# Reading a nanobody interface with ClpS

The target, the Clp protease adaptor ClpS from Bacteroidota: MIYDVYMEKTKEKTITQEVTGTIDVKDLILFNDDVNTFDYVIGCLVEVCGHTYEQAEQCATIAHLKGKCPIKIGTYEELKPLCDELTRLKLTVSIK

The starting nanobody: EVQLLESGGGLVQPGGSLRLSCAASGFTVSSSAMSWVRQAPGKGPEWVSAITSRSGWTDYADSVKGRFTISRDNSKNTLYLQMNSLRAEDTAVYYCAKITGLSIAGFDYRGQGTLVTVSS

Predicted complex (target, then binder):
Amino acid sequence: MIYDVYMEKTKEKTITQEVTGTIDVKDLILFNDDVNTFDYVIGCLVEVCGHTYEQAEQCATIAHLKGKCPIKIGTYEELKPLCDELTRLKLTVSIK
Amino acid sequence: EVQLLESGGGLVQPGGSLRLSCAASGFTVSSSAMSWVRQAPGKGPEWVSAITSRSGWTDYADSVKGRFTISRDNSKNTLYLQMNSLRAEDTAVYYCAKITGLSIAGFDYRGQGTLVTVSS
Repeated sequence: MIYDVYMEKTKEKTITQEVTGTIDVKDLILFNDDVNTFDYVIGCLVEVCGHTYEQAEQCATIAHLKGKCPIKIGTYEELKPLCDELTRLKLTVSIK
Repeated sequence: EVQLLESGGGLVQPGGSLRLSCAASGFTVSSSAMSWVRQAPGKGPEWVSAITSRSGWTDYADSVKGRFTISRDNSKNTLYLQMNSLRAEDTAVYYCAKITGLSIAGFDYRGQGTLVTVSS
């Protein structure tokens, strides 16, 4: 499962970094909205975040059904440009 | 134009099983993310299960995990919901929907749904 693998890597990376002590790993979170079409959101995730279509569709589906989905992990510096571009494209995203 | 035709509902005792079918036309079921959504009396729509288009990744509402299974048969252009260990709380009209947006308004309902009644 693409999402399950992403979540496993996120948890493992966070635990490892906390134990070894130097990198503050954040999540880029996509939220649902009443404006954007499903296909538009998928296209944005592929283009901006480098997701495969399958990863993007899974993320969009989770956001649709559950209200939000973590779509990328990284440092704030890695995520900020992605967050800014997705915001410019009218998606609702935040770094947490 | 998208059309969805739900069937397979009925009256069943608690602990029983039903399989719902959703015959699709106007699009290919495997080309879209699809969902089962239910509406119980006096409640708003509740998503039950979803399946993505290409990978076939599935998920379920917590209330039905382990009891319900979503699947599709692409040769018949049909989505299914296998419902086992049914409970009174599962009583609802069940709709299949194409996912078209990022909120509950992004479910594209076309059919009348199929009524499932779980009762002694």

The site on ClpS combines a helical stretch from Tyr53 to Lys66 with a strand, loop and helix running from Leu30 to Val41. The nanobody's CDR2 loop lies along the former, while CDR3 reaches between target His64 and the loop around Asp33.

All structures and binding effects described here are computed, and none has been measured. Mutations always belong to the binder, and numbering runs sequentially along each chain instead of following an antibody scheme. Each round modifies the current lead, the best design so far.

## CDR2 and the target helix

Binder Trp57 rests against target Gln58, Thr61 and Ile62, and binder Ile99 against target Phe38 and His64. What happens with W57Y and I99Q?

Prediction: Affinity falls, and the starting design stays. No reliable pose emerges. Both mutations give up nonpolar surface, so either could be responsible.

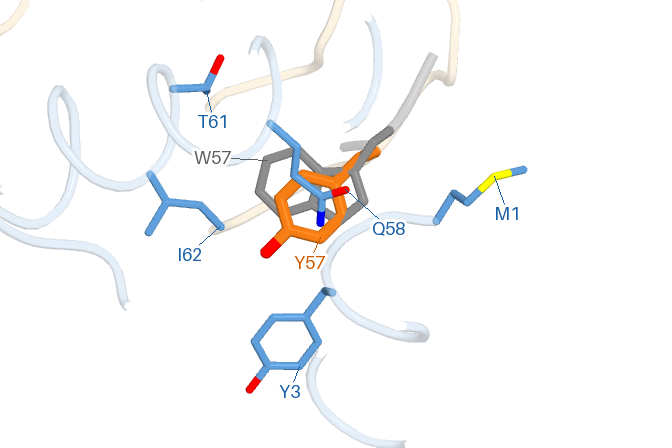
W57Y near target Gln58, Thr61 and Ile62, with the old side chain gray, the new one orange and target residues blue. Dashes in these pictures mark polar contacts in a single prediction; the text counts only contacts that most of the models share.

Binder Ser55 touches target Glu54, and binder Asp59 forms a salt bridge with target Lys66. Do S55G and D59S make a difference?

Prediction: Affinity holds about level, and the lead is unchanged. Gly55 loses steady contact and Ser59 only grazes Lys66, but a new salt bridge between binder Arg54 and target Glu54 may compensate.

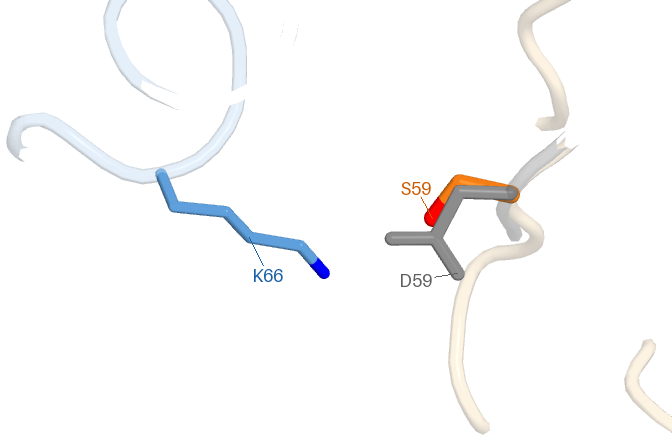
D59S beside target Lys66.

Binder Ala50 just brushes target Thr61 and Leu65, while binder Thr52 leans on target Glu57. How do A50L and T52N fare?

Prediction: Affinity falls, and both are dropped. With no dependable pose, crowding by the larger leucine is only a guess.

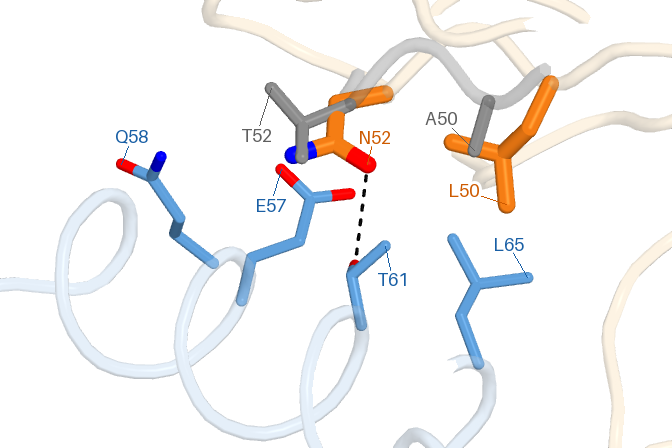
T52N and A50L with target Glu57, Gln58, Thr61 and Leu65.

What if T52N, beside target Glu57, comes instead with W57S, replacing the ring that covers target Gln58, Thr61 and Ile62?

Prediction: Affinity falls here too, so the start remains the lead. The complex cannot be placed with confidence, though serine plausibly offers too little surface to replace tryptophan.

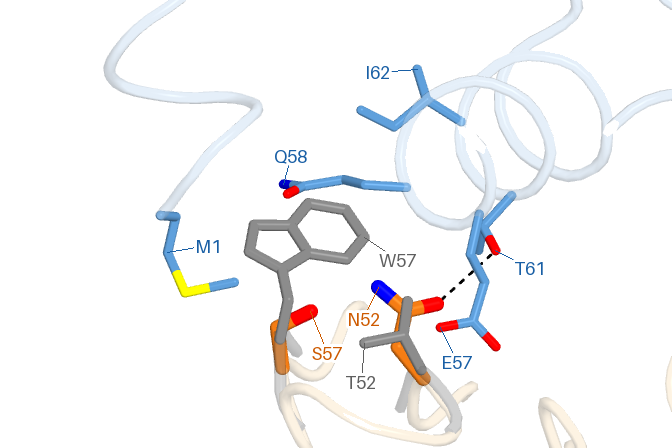
W57S and T52N near target Glu57, Gln58, Thr61 and Ile62.

## The CDR3 tip and its flanks

Binder Leu102 sits among target Asn32, Asp33, Val41, Ala60 and His64. What does L102F do?

Prediction: Affinity rises sharply, and this variant becomes the current lead. Phe102 now also reaches target Leu30, Phe31 and Ala63, and its backbone hydrogen-bonds to the backbones of target Asp33 and Asn36. The larger ring probably fills a mostly nonpolar pocket more completely, outweighing a hydrogen bond lost between binder Trp47 and target Leu65.

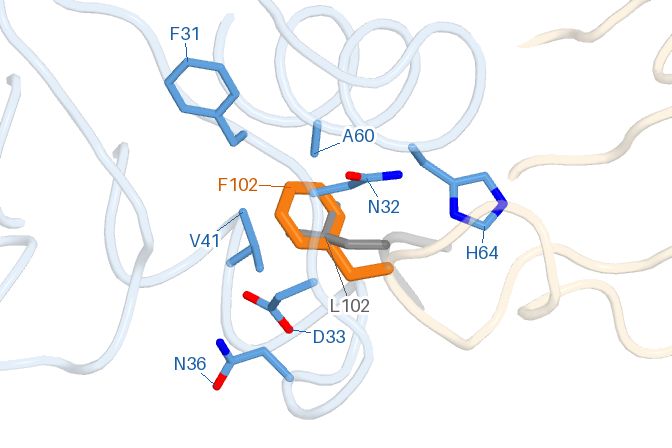
L102F among target Phe31, Asn32, Asp33, Asn36, Val41, Ala60 and His64.

Back in CDR2, Ser55 still meets target Glu54, and Asp59 pairs with target Lys66. Where do S55M and D59N take us?

Prediction: Affinity falls, and neither is kept. Met55 stays against Glu54, while Asn59 trades the salt bridge for a hydrogen bond to target Gln58. Binder Trp57 slips off target Thr61 and Ile62, which may be the greater cost.

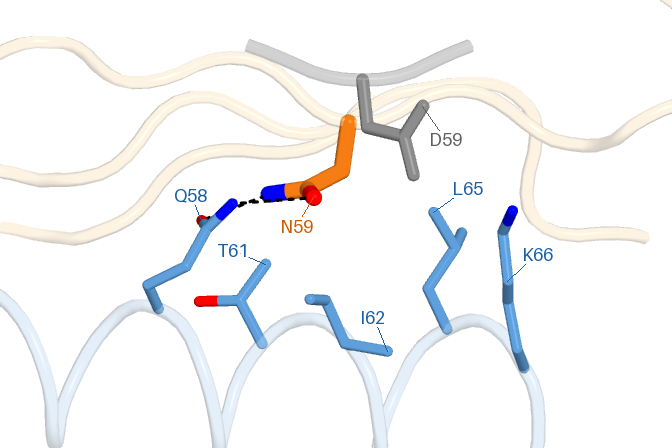
D59N with target Gln58, Thr61, Ile62, Leu65 and Lys66.

Consider W57L, over target Gln58, Thr61 and Ile62, together with I99E, against target Phe38 and His64. Which way does this round go?

Prediction: Affinity falls steeply, and the lead stands. There is no trustworthy pose, but burying a carboxylate beside Phe38 and losing the broad indole ring could each be costly.

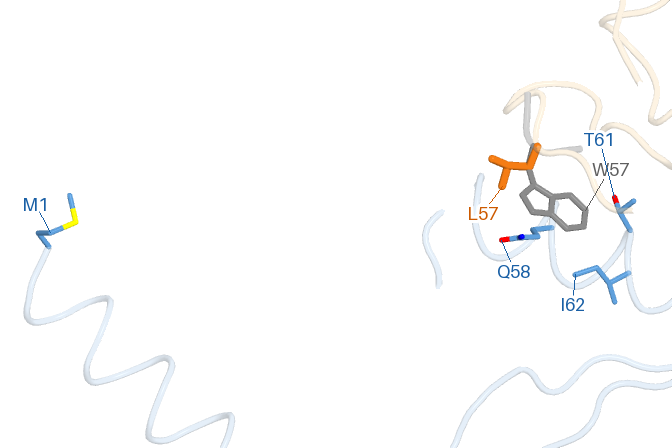
W57L near target Gln58, Thr61 and Ile62.

Binder Ala33, in CDR1, touches target Phe38, and binder Phe107 lies against target His64 and Leu65. What follows from A33K and F107L?

Prediction: A large fall in affinity rules the pair out. The binding geometry is unresolved. Lysine may be too long and charged for its spot, or leucine may cover too little of the helix.

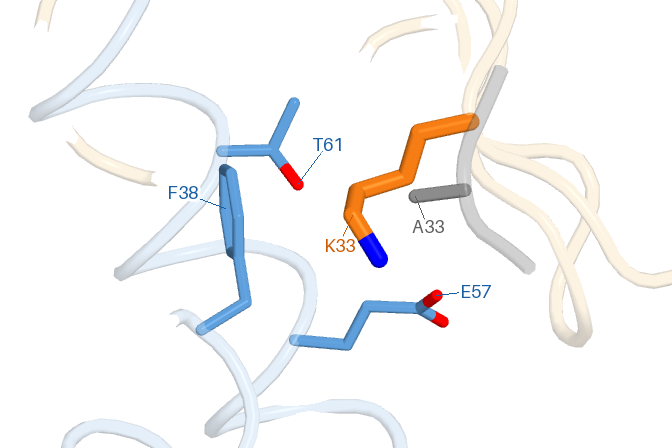
A33K with target Phe38, Glu57 and Thr61.

## The rim and the pocket

Binder Ser55 contacts target Glu54, and the backbone of binder Gly101 hydrogen-bonds to target His64. What comes of adding charges with S55D and G101R?

Prediction: Affinity rises, and both join the current lead. The contacts explain this poorly: Asp55 still touches Glu54 and sits near the like charge of target Glu57, while Arg101 only skims the region around target Asp34. Binder Phe102 gains a backbone hydrogen bond to His64 but loses its bond to target Asp33.

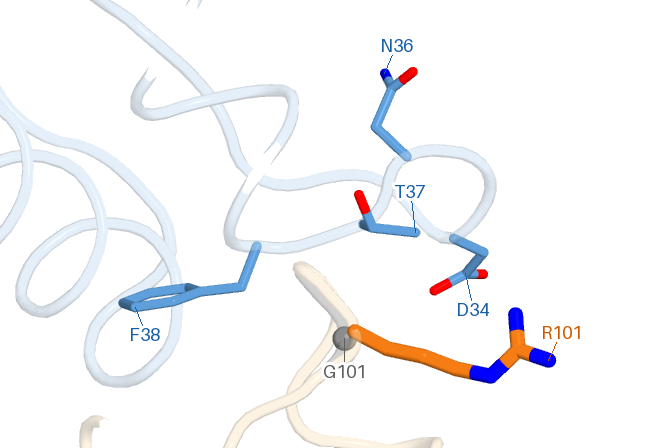
G101R beside target Asp34, Asn36, Thr37 and Phe38.

Binder Trp57 spans target Gln58, Thr61 and Ile62, and binder Phe102 occupies the pocket by target Leu30 and Ala63. How does the interface respond to W57S and F102Y?

Prediction: Affinity falls a long way, and both are discarded. No pose is convincing. The pocket may have no place for a hydroxyl, but losing Trp57 could account for the result too.

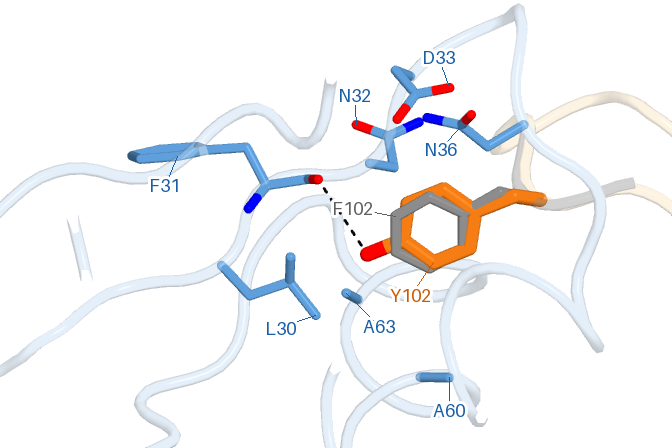
F102Y among target Leu30, Phe31, Asn32, Ala60 and Ala63.

Binder Ser35 has no lasting target contact, and binder Asp55 lies by target Glu54 and Glu57. What should we expect from S35E and D55S?

Prediction: Affinity rises, making this the current lead. Glu35 reaches target His64 and hydrogen-bonds to it, while Ser55 makes no steady contact. The new bond, relief of charge repulsion, or both may contribute.

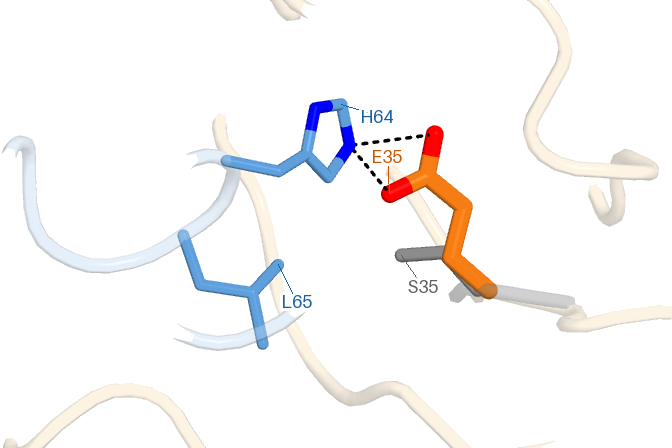
S35E with target His64 and Leu65.

Binder Asp59 pairs with target Lys66, and binder Phe102 contacts target Leu30, Val41, Ala60 and their neighbours. What about D59Q with F102N?

Prediction: Affinity falls heavily, leaving the lead in place. Gln59 touches target Leu65 and has no salt bridge. Asn102 hydrogen-bonds to target Asp33 but gives up Leu30, Ala60, Ala63 and His64, suggesting that polar bonds cannot replace a filled pocket.

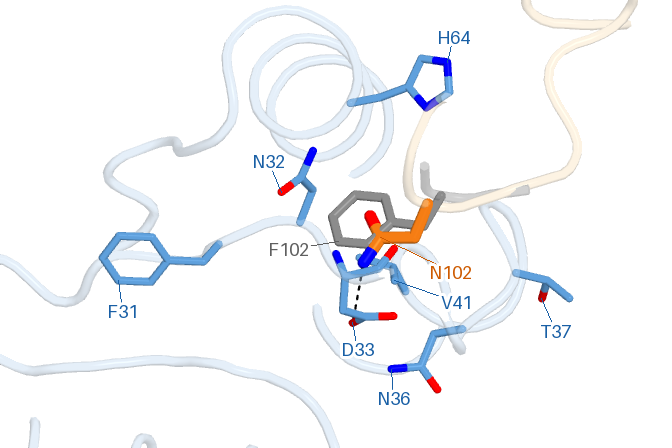
F102N among target Phe31, Asn32, Asp33, Asn36, Val41 and His64.

## Around target Glu57 and Phe38

Binder Ser53 hydrogen-bonds to target Glu57 through both backbone and side chain. What does S53H change?

Prediction: Affinity falls, so serine stays. His53 contacts and hydrogen-bonds to target Tyr53, yet keeps only the backbone bond to Glu57. The small hydroxyl's bond to the carboxylate seems worth more than the new contacts.

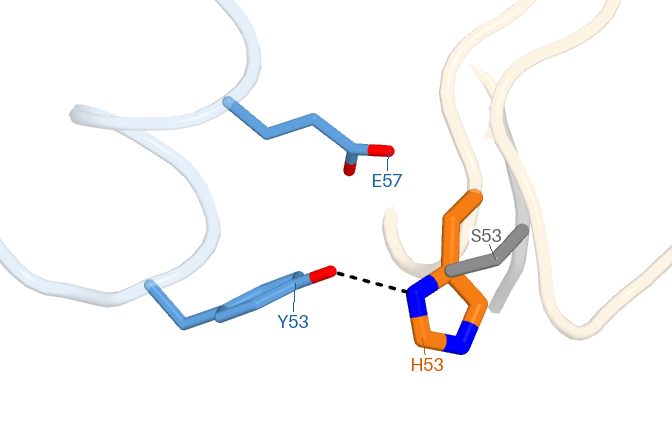
S53H beside target Tyr53 and Glu57.

Binder Thr100 and target Phe38 share a hydrogen bond between their backbones. Does T100V matter?

Prediction: Affinity is essentially unchanged, and the lead keeps threonine. The similarly shaped valine preserves the bond, as we might expect when only main-chain atoms form it.

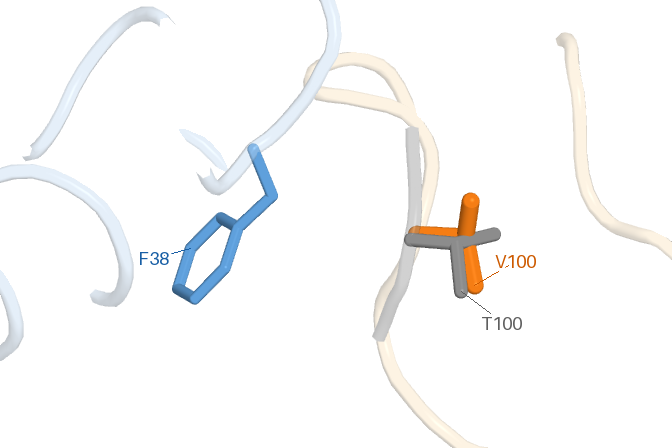
T100V next to target Phe38.

Binder Ile99 nestles against target Phe38 and His64, whereas binder Ile104 scarcely reaches His64. How do I99H and I104Q play out?

Prediction: Affinity falls markedly, and neither carries forward. Gln104 adds hydrogen bonds to target Asn32, His64 and Leu65, but His99 loses Phe38. That missing nonpolar contact is a plausible cause, although contacts elsewhere also loosen.

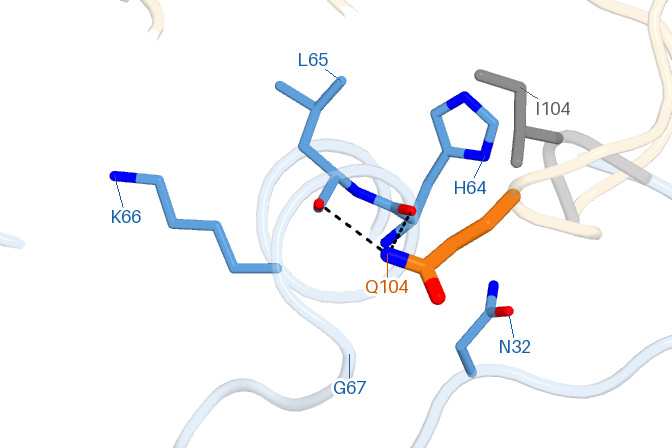
I104Q with target Asn32, His64, Leu65, Lys66 and Gly67.

## The helix end and the neighbouring loop

In the current lead, binder Ala50 rests on target Leu65. What is the effect of A50F?

Prediction: The fall in affinity is large, and alanine stays. Phe50 touches target Thr61 as well as Leu65, but binder Thr52 and Trp57 both lose Thr61. The ring probably crowds its neighbours off the helix.

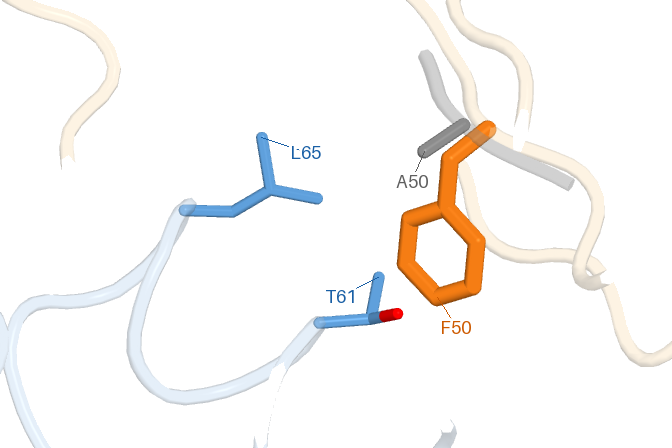
A50F beside target Thr61 and Leu65.

Binder Asp59 has its salt bridge to target Lys66, and binder Arg101 now hydrogen-bonds to the backbone of target Val35. What do D59L and R101G bring?

Prediction: Affinity rises, and the current lead takes both. Leu59 lies against target Ile62, Leu65 and Lys66, while Gly101 makes only glancing contacts. Nonpolar packing may more than repay the salt bridge, though this round cannot separate the two mutations.

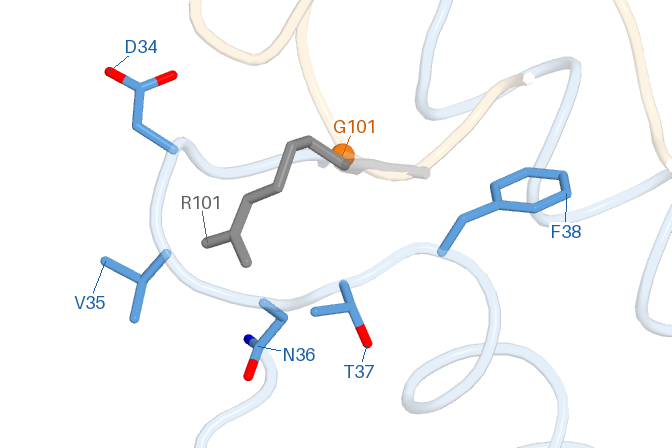
R101G by target Asp34, Val35, Asn36, Thr37 and Phe38.

Binder Glu35 hydrogen-bonds to target His64, and binder Thr100 to the backbone of target Phe38. What results from E35Q and T100F?

Prediction: Affinity falls sharply, so the pair is set aside. Both bonds survive and Phe100 gains target Thr37, but binder Phe102 loses its contact with target Phe31 and its backbone bond to target Asp33. A disturbed pocket fit or the lost charge could be responsible.

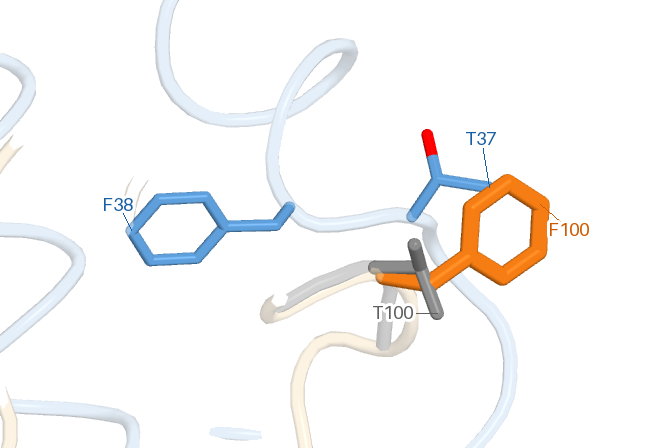
T100F with target Thr37 and Phe38.

Binder Leu59 covers target Ile62, Leu65 and Lys66, and binder Ile99 meets target Phe38 and His64. What happens with L59S and I99W?

Prediction: Affinity falls far below that of the lead, which is retained. Without a reliable pose, we can only infer that serine leaves its patch uncovered or that tryptophan is too bulky.

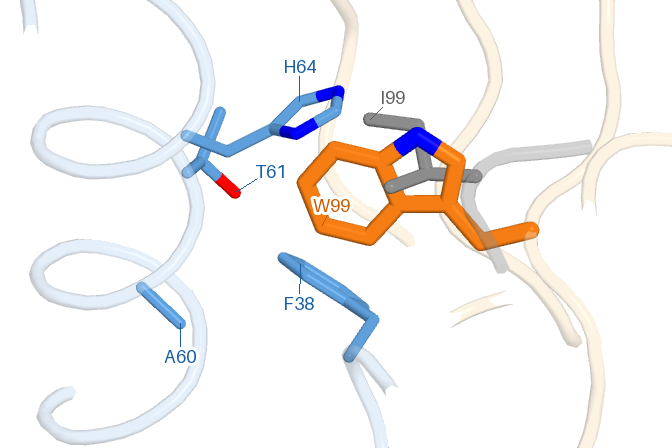
I99W, laid onto the earlier design's pose, with target Phe38, Ala60, Thr61 and His64.

## The whole interface

The best design of the series: EVQLLESGGGLVQPGGSLRLSCAASGFTVSSSAMEWVRQAPGKGPEWVSAITSRSGWTLYADSVKGRFTISRDNSKNTLYLQMNSLRAEDTAVYYCAKITGFSIAGFDYRGQGTLVTVSS

It differs from the start by S35E, D59L and L102F. Its predicted affinity is far higher, and its interface is modelled with confidence.

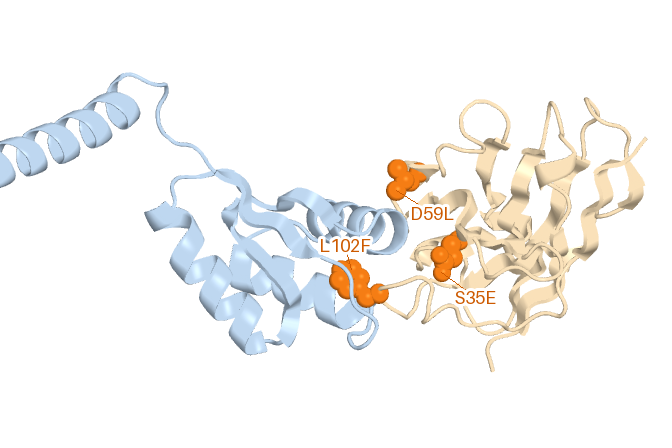
The final complex, with the target pale blue, the binder pale orange and side chains that differ from the start as orange spheres.

So what does ClpS want from a binder? Most clearly, the predictions favor phenylalanine at binder position 102, filling the pocket lined by target Leu30, Phe31, Val41, Ala60 and Ala63. They also favor binder Trp57 on the helix and Ile99 against target Phe38 and His64. Every variant replacing either ranks lower, although each carries a second mutation.

Paired mutations likewise suggest glutamate at binder position 35, facing target His64, and leucine at 59, over target Ile62 and Leu65. Target Lys66 still has a salt bridge in the final model, with binder Asp62.

Elsewhere the predictions favor small residues: alanine at binder position 50, and serine at 53 to bond with target Glu57. Binder position 100 accepts threonine or valine, and 55 and 101 show no clear preference. The changes to avoid, as modelled, are bulk that crowds the helix and polar replacements at the nonpolar anchors, even when they add hydrogen bonds.